A tryptophan lies in a loop of the SnoaL-like domain-containing protein from Clonostachys, close to a helix that offers both charged and small side chains. Loop and helix frame the site for an 81-residue minibinder. Nothing here was measured: structures and binding effects alike are computed.

Target sequence: MSGLRDQLLQTANDVIARVNSITSAEVWKIGRTADATHTIFPSSLGIPPSMDNDTLGKILFDVVEKTPNWAVRQMDGATPIIDVEQRLIVLRLFASGDTEFGPFNMQYILNLKTTDDGKLVKESWEFLDSHQSLKTSGRA

Starting binder: SVEMEIRINRILRRLARAFAEKYGVILAFNAEEKEPDVYKVYVVFNGEGHSFYVVVDDDDSDEEIAEKLDAQLREIVRANQ

Folding the sequences together gives this model.
């Protein structure tokens, strides 16, 4: 159990590093199973559910490429929340950057469900700050 | 400071892009202030995590910061190929 918790913590830290450092669409796909899915909430944003790695990787890279000073870090004082038995990791994150509609500063929660060995993400989902999301896209 | 963290991460992103273009190496990273002017940089390379510390203050230029970071990144890649 302690070894698996350590692996889940490593997986958590690796994901944080990857979302912070999207230098190509390929970065998102690293450390995920080939059939992994990702869903972005709230559903009122109109983003299709259960996106595959290629779809999300391209979307994320496009967002990062259009966002000078993109950065992602844990919220102040946050550490990964880990449920070993469920293979569940909850990350409390803060994303920032500059957009054509002004600077954004967005808190969000990224959830990861891993393979049994804790090494690969097989499902992920996130809840965005919808106000910041709409504001930075010119819709609020 | 949060502003310096953002600056360090921006420089790291530029360096990581250069590593990908010149050497075909994918690096993932983040930087976090641990003490005043002391930043822990976490780097993922070949599925393994590596950490180092860098001392950076407001007087350092982007070029000086980049040199410090690049030296550490090159060592991680060299030692773990």
């Amino acid at each position: 159990m302690s070894g698996l918790r350590d692996q889940l913590l490593q997986t958590a830290n690796d994901v944080i590093a990857r979302v912070n450092s999207i230098t190509s669409a390929e970065v998102w796909k690293i450390g995920r199973t080939a059939d992994a899915t990702h869903t972005i909430f709230p559903s009122s944003l109109g983003i299709p559910p259960s996106m595959d790695n290629d779809t999300l990787g391209k979307i994320l890279f496009d967002v990062v490429e259009k966002t000078p000073n993109w950065a992602v870090r844990q919220m102040d004082g946050a550490t990964p929340i880990i449920d070993v038995e469920q293979r569940l990791i909850v990350l409390r994150l803060f994303a920032s950057g500059d957009t054509e509609f002004g600077p954004f500063n967005m808190q969000y929660i990224l959830n990861l469900k891993t393979t049994d060995d804790g090494k690969l993400v097989k499902e992920s989902w996130e809840f965005l700050d919808s106000h910041q999301s709409l504001k930075t896209s010119g819709r609020a | 400071s949060v502003e310096m963290e953002i600056r360090i991460n921006r420089i790291l992103r530029r360096l990581a892009r250069a590593f990908a273009e010149k050497y075909g190496v994918i690096l993932a990273f983040n930087a976090e202030e641990k003490e005043p002017d002391v930043y822990k940089v976490y780097v993922v390379f070949n599925g393994e995590g590596h950490s180092f510390y860098v001392v950076v203050d407001d007087d350092d230029s982007d070029e000086e910061i980049a040199e410090k970071l690049d030296a550490q990144l090159r060592e991680i890649v060299r030692a773990n190929q």

The binder's first helix faces the target's Asn20, Asn69 and Trp70, while its first two strands lie against the target helix around Asp14, Ala17 and Arg18. All substitutions are in the binder, and each variant is built on and compared with the baseline, the best design so far.

What does Val44Ile do on the binder's second strand?

Result: It is predicted to weaken binding. Valine rests against the target's Asp14, and the longer isoleucine also reaches Ala17 and Arg18. The contacts do not explain why this broader fit fares worse.

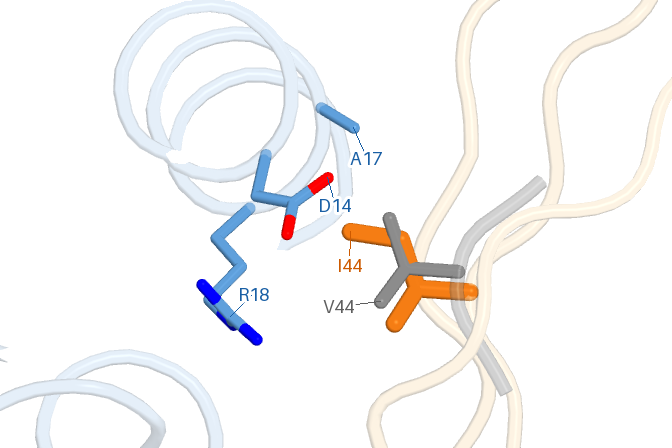
Val44Ile beside target Asp14, Ala17 and Arg18, with the old side chain gray, the new one orange and target residues blue. These views use one predicted model apiece and draw its polar contacts as dashes; the text follows the consensus of the predictions, so the two can differ.

How does Tyr42His fare on the same strand?

Result: Predicted affinity decreases. Histidine keeps tyrosine's hydrogen bond to the target's Asp14 and its contact with Asn13, but no longer covers Ala17. The larger ring may suit this stretch of helix better.

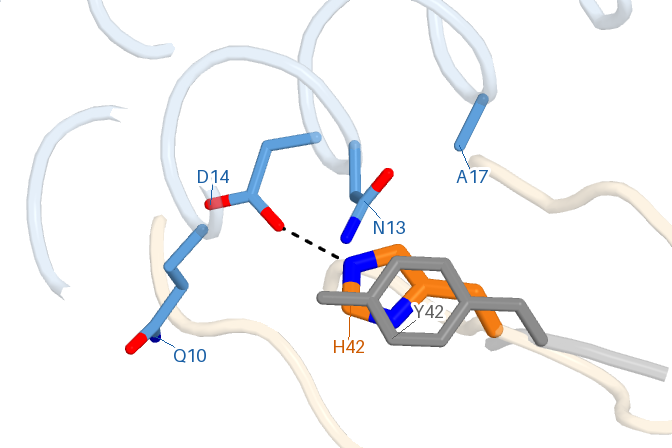
Tyr42His with target Gln10, Asn13, Asp14 and Ala17.

What happens with Ile6Leu/Leu27Met/Ala28Ser?

Result: The variant underperforms in silico. In the first helix, Leu6 loses isoleucine's packing against the target's Asn69. Loop residue 27 only grazes target Ser21 either way, and Ser28, on the first strand, keeps alanine's contacts with target Ala17 and Arg18. The lost packing could matter, as could the new hydroxyl, but their effects cannot be separated.

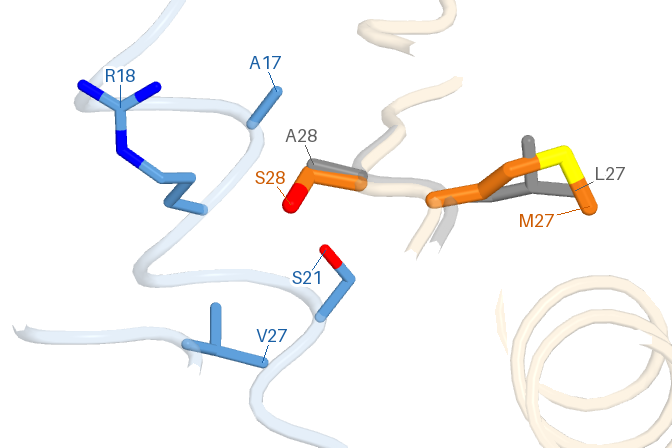
Ala28Ser and Leu27Met with target Ala17, Arg18, Ser21 and Val27.

What follows from reversing a charge in the first helix with Arg10Asp?

Result: The binder is predicted to bind more weakly. Arginine hydrogen-bonds to the target's Asn69, whereas aspartate finds no lasting partner, probably because it is too short to span the gap.

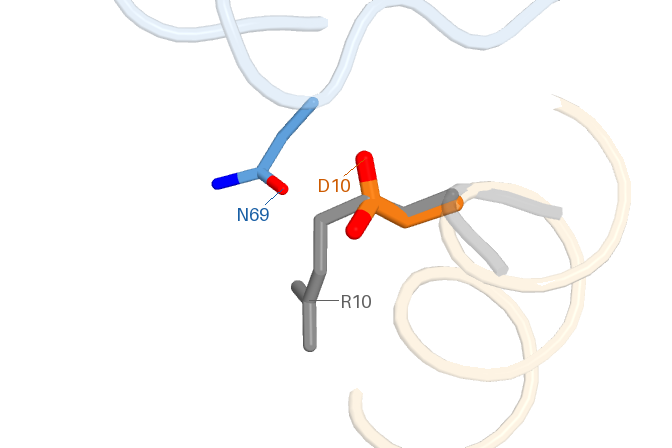
Arg10Asp with target Asn69.

And Arg13Lys, one helical turn along?

Result: Predicted affinity decreases sharply. Arginine lies against the target's Trp70 and hydrogen-bonds to the backbones of both Asn20 and Trp70. Lysine merely brushes target Val64 and Trp70, and the binder's Tyr42 also loses its bond to target Asp14. Since the charge is unchanged, what counts is probably arginine's flat guanidinium group, which can donate hydrogen bonds in several directions.

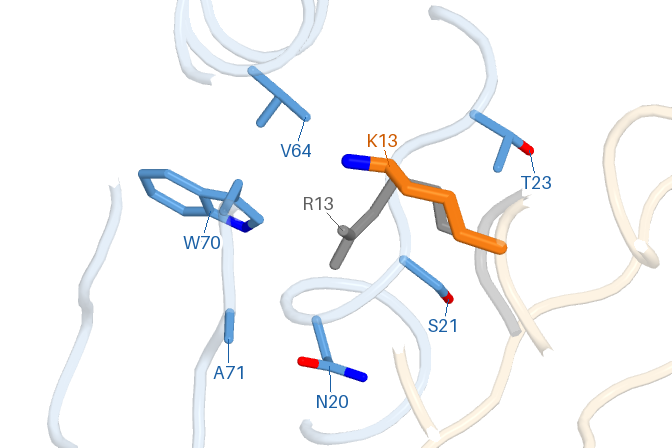
Arg13Lys with target Asn20, Ser21, Thr23, Val64, Trp70 and Ala71.

What is the effect of removing a methyl group with Ala28Gly?

Result: This is predicted to weaken binding. Alanine's packing against the target's Ala17 and Arg18 fades to a glancing touch on Ala17 and Ser21. Next door, the binder's Phe29 trades a backbone hydrogen bond with target Ser21 for one with Ala17. A side chain at 28 may help seat the strand.

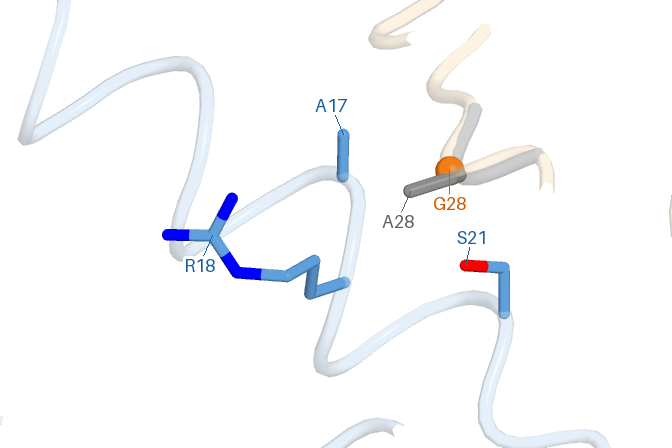
Ala28Gly with target Ala17, Arg18 and Ser21.

How does Asn9Leu change things in the first helix?

Result: It outperforms in silico and becomes the baseline. Asparagine's hydrogen bond to the target's Asn20 gives way to leucine packing against Asn20 and Ala71. Target Asn20 now hydrogen-bonds to the binder's Asn30, while losing its bond to the Phe29 backbone. Leucine plausibly buries more nonpolar surface while leaving Asn20 with a polar partner.

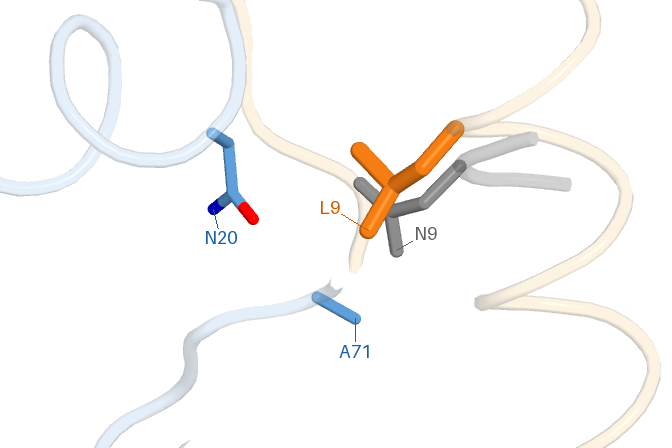
Asn9Leu with target Asn20 and Ala71.

What comes of Arg17Glu/Leu27Asn/Tyr42Val?

Result: The variant underperforms badly in silico, and no reliable bound structure emerges. In the baseline, the binder's Arg17, in the first helix, forms a salt bridge with the target's Glu65, so glutamate could bring repulsion. Valine also cannot make Tyr42's hydrogen bond to target Asp14, and residue 27 had little contact to lose. No single cause can be isolated.

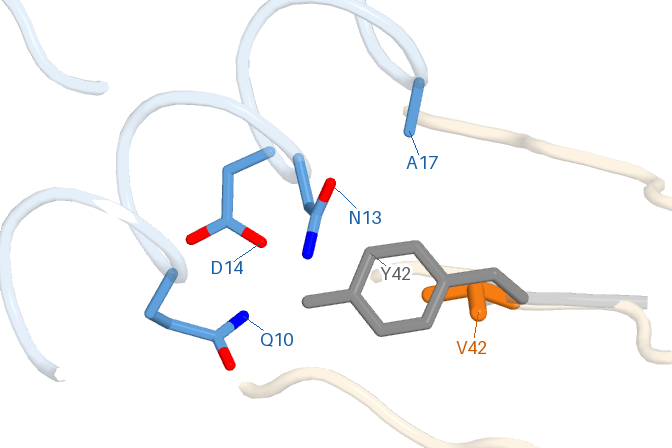
Tyr42Val with target Gln10, Asn13, Asp14 and Ala17.

What does a larger side chain do in Ala28Ile?

Result: Predicted affinity increases, and this is the new baseline. Isoleucine keeps alanine's contacts with the target's Ala17 and Arg18 and extends to Ser21, Val27 and Ile30. It appears to fill a largely nonpolar hollow, and its beta-branched shape suits a strand. Elsewhere, the binder's Tyr42 gains a hydrogen bond to target Gln10, while Val44 slips away from target Asp14.

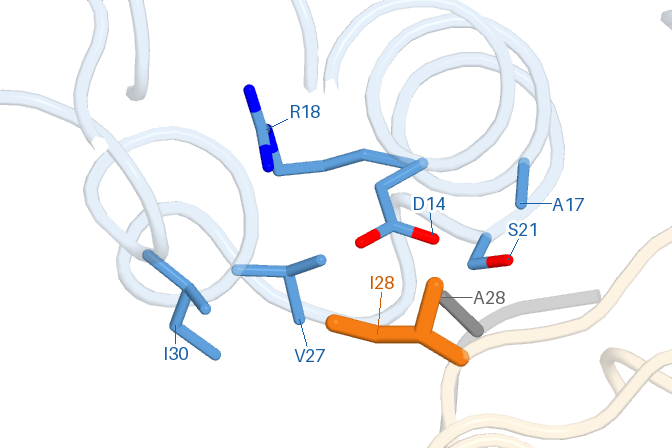
Ala28Ile with target Asp14, Ala17, Arg18, Ser21, Val27 and Ile30.

How do the conservative swaps Ile6Val/Arg17Lys/Val44Ile behave together?

Result: The variant is predicted to bind more tightly, so all three carry forward. Val6 keeps the contacts with the target's Asn69 and Ala71. Lys17 preserves the salt bridge to target Glu65 and adds packing on Thr23, while Ile44 restores contact with target Asp14. Val44Ile was unfavorable alone in the starting design, so either its setting now matters or its companions outweigh it.

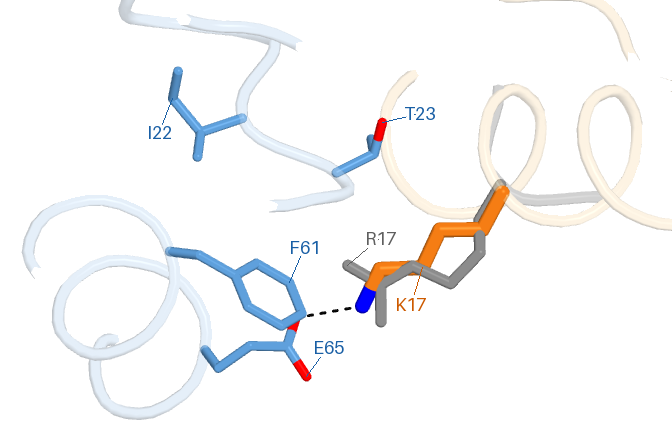
Arg17Lys with target Ile22, Thr23, Phe61 and Glu65.

Where does Ile26Met/Phe29Ile/Tyr42Gln lead?

Result: It is predicted to weaken binding greatly. Met26, in the loop, adds the target's Val27 to its contact with Ile30. Ile29 keeps the backbone hydrogen bond to target Ser21 but loses the ring's packing there, and Gln42 lacks tyrosine's bonds to target Gln10 and Asp14. Removing the aromatic side chains is a plausible cause, though their shares are unknown.

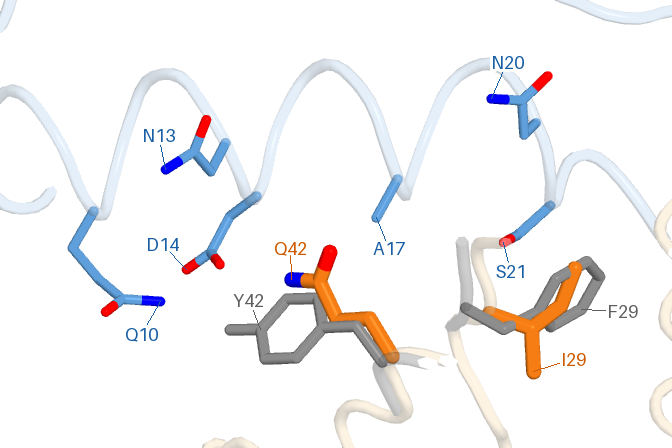
Phe29Ile and Tyr42Gln with target Gln10, Asn13, Asp14, Ala17, Asn20 and Ser21.

What about Val6Met/Phe29Thr/Asn30Phe?

Result: Predicted affinity drops steeply, and the binder cannot be placed with confidence. In the baseline, Val6 sits against the target's Asn69 and Ala71, Phe29 against Ser21, and Asn30 hydrogen-bonds to Asn20. Phenylalanine at 30 cannot make that bond and may crowd the target helix, but either of the other substitutions could contribute.

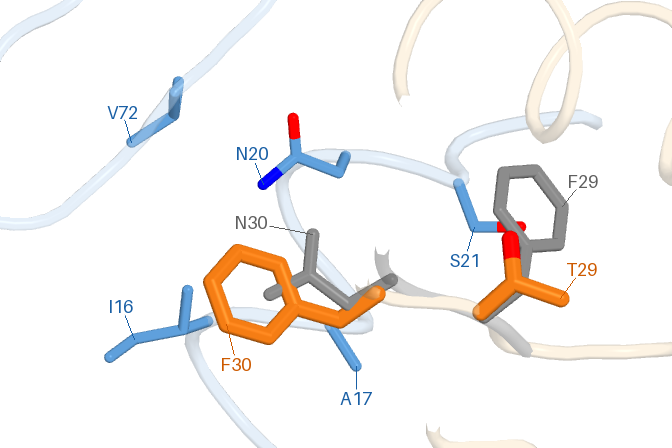
Asn30Phe and Phe29Thr with target Ile16, Ala17, Asn20, Ser21 and Val72.

How does Ile26Val/Phe29Tyr/Ile44Thr compare?

Result: This binder is predicted to bind more weakly. Tyr29 adds a hydrogen bond to the backbone of the target's Asn20, but the binder's Arg13 loses its own, turning toward target Ile22 and Glu65. The shorter Val26 only skims target Ile30, and Thr44 lets go of target Asp14. Lost packing and the shifted arginine may outweigh the new bonds.

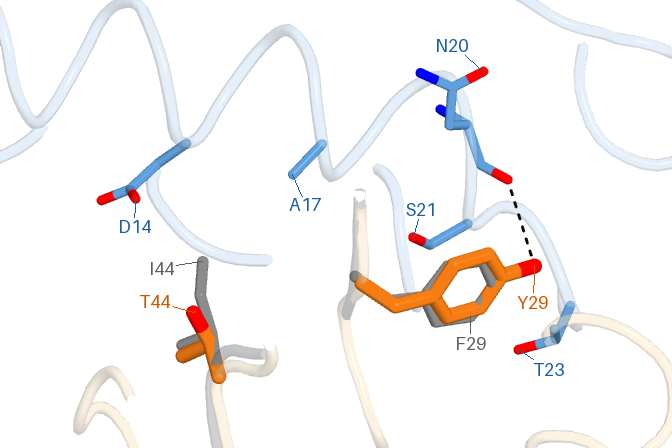
Phe29Tyr and Ile44Thr with target Asp14, Ala17, Asn20, Ser21 and Thr23.

What does a polar side chain bring in Ile28Asn?

Result: Predicted affinity decreases markedly. Asparagine still meets the target's Ala17 and Arg18 and even hydrogen-bonds to Ser21, but it gives up Val27 and Ile30. That bond probably cannot repay both the lost nonpolar contact and the cost of stripping water from an amide.

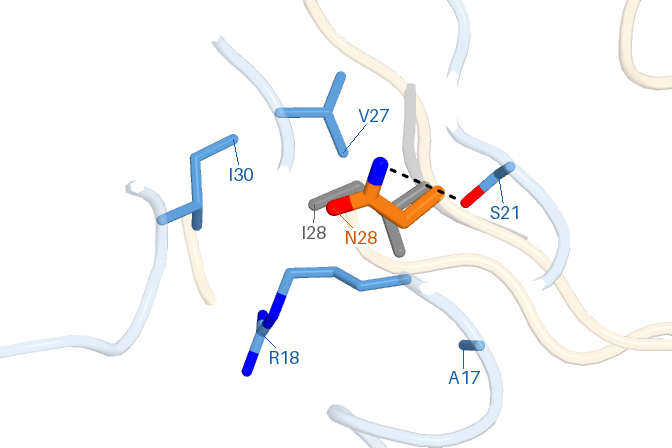
Ile28Asn with target Ala17, Arg18, Ser21, Val27 and Ile30.

What happens on returning to the original residue with Ile28Ala?

Result: The reversion underperforms in silico. Alanine reaches only the target's Ala17 and Arg18, and the binder's Tyr42 loses its bond to target Gln10. This supports the idea that filling the hollow helps, although a small nonpolar residue costs less than asparagine does.

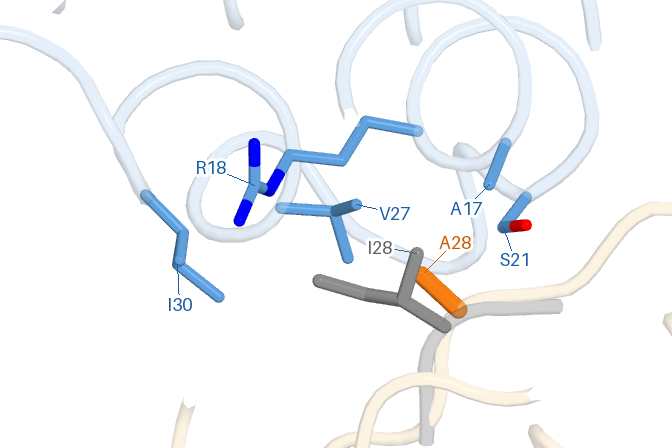
Ile28Ala with target Ala17, Arg18, Ser21, Val27 and Ile30.

And the combination Leu9Asn/Ala20Lys/Ile28Ala?

Result: It is predicted to bind far more weakly. Asn9 again hydrogen-bonds to the target's Asn20, and the binder's Asn30 stops doing so. Ala28 packs only against target Arg18. Lys20, in the first helix, just grazes target Ser24, where alanine had no steady contact. The loss exceeds that of Ile28Ala alone, consistent with a preference for Leu9, though lysine may share the blame.

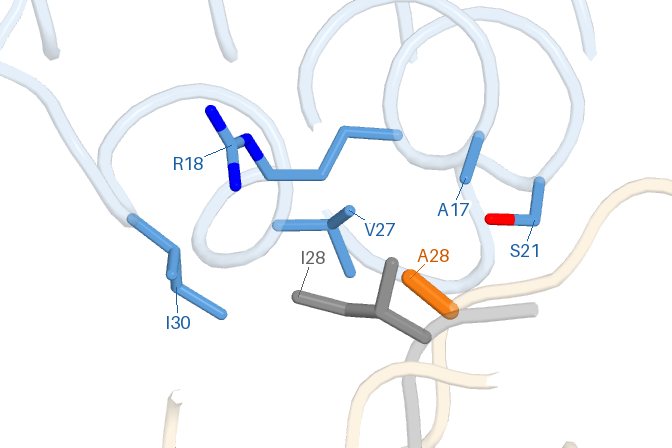
Ile28Ala with target Ala17, Arg18, Ser21, Val27 and Ile30.

What is the outcome of Arg13Glu/Ala16Leu/Ile44Arg?

Result: The variant underperforms severely in silico, with no dependable binding geometry. Glutamate cannot donate Arg13's hydrogen bonds to the backbone of the target's Asn20 and Trp70, a likely problem given the lysine result. Extra bulk at 16, near target Thr23, or arginine at 44, beside target Asp14, could also play a part.

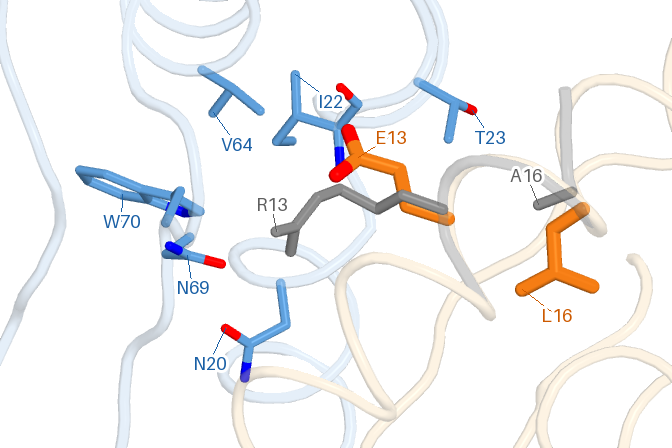
Arg13Glu and Ala16Leu, laid onto the earlier design's pose, with target Asn20, Ile22, Thr23, Val64, Asn69 and Trp70.

How does an aromatic ring fare in Ile28Phe?

Result: The substitution is predicted to weaken binding. Phenylalanine reaches the target's Arg18, Ser21, Val27 and Ile30 but misses Ala17. Farther off, the binder's Val6 loses target Ala71 and Arg13 loses target Thr23. The ring may nudge the binder out of position, suggesting that shape matters as well as hydrophobicity.

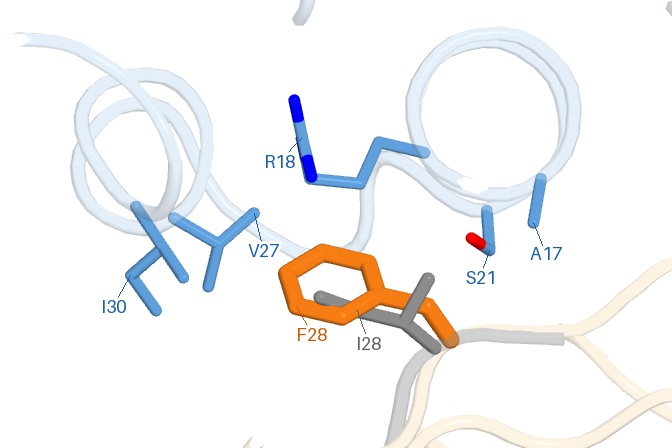
Ile28Phe with target Ala17, Arg18, Ser21, Val27 and Ile30.

What does Val6His/Leu9Thr/Phe29Tyr do?

Result: Predicted affinity falls substantially. His6 keeps the target's Ala71 but loses Asn69, Thr9 loses its hold on target Asn20, and Tyr29 makes the same contacts as phenylalanine. The binder's Arg13 leaves target Asn20 and Trp70 for Ile22 and Glu65. A similar shift occurs in the other Tyr29 variant, hinting that the hydroxyl displaces the arginine, but neither variant tests it alone.

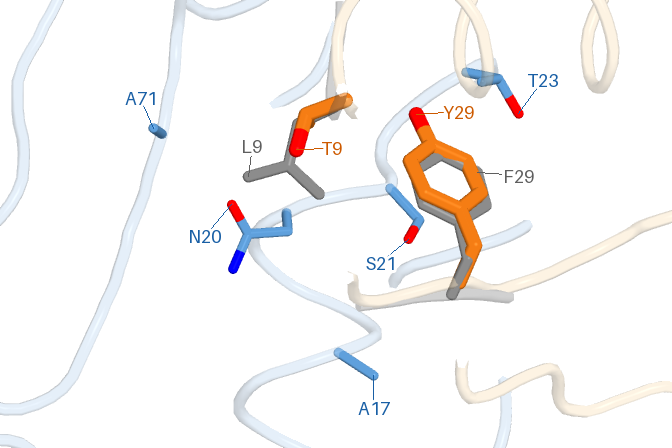
Phe29Tyr and Leu9Thr with target Ala17, Asn20, Ser21, Thr23 and Ala71.

The best design overall carries Ile6Val/Asn9Leu/Arg17Lys/Ala28Ile/Val44Ile. It is predicted to bind much more tightly than the starting binder, and its interface is modelled with confidence.

Final binder: SVEMEVRILRILRRLAKAFAEKYGVILIFNAEEKEPDVYKVYVIFNGEGHSFYVVVDDDDSDEEIAEKLDAQLREIVRANQ

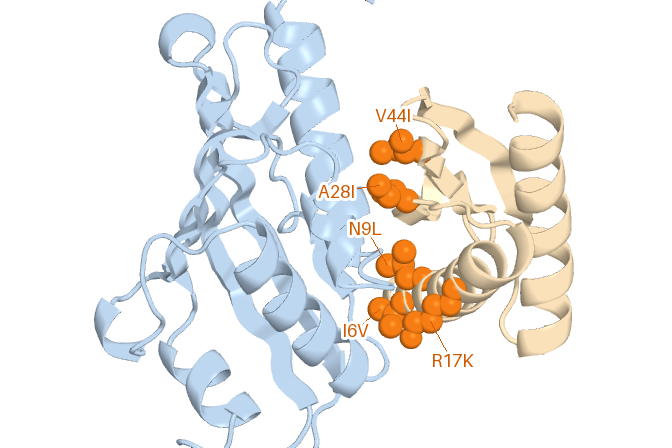
The final complex, with the target pale blue, the binder pale orange and side chains that differ from the start as orange spheres.

On the binder's helix, the predictions favor arginine at 13, lying against the target's Trp70 and bonding to the backbone there and at Asn20. They also favor arginine at 10 to reach target Asn69 and leucine at 9 against target Asn20. A compact nonpolar residue at 6 and a positive one at 17, facing target Glu65, fit the best design, though neither position is tested alone.

On the strands, the predictions favor isoleucine at 28, spanning the target's Ala17, Val27 and Ile30, and tyrosine at 42, bonding to target Gln10 and Asp14. The case for Ile26, Phe29, Asn30 and Ile44 is less certain because it rests on combined substitutions. The changes to avoid are lysine at 13, acidic residues at 10, 13 or 17, smaller replacements for Tyr42, and anything tiny, polar or aromatic at 28.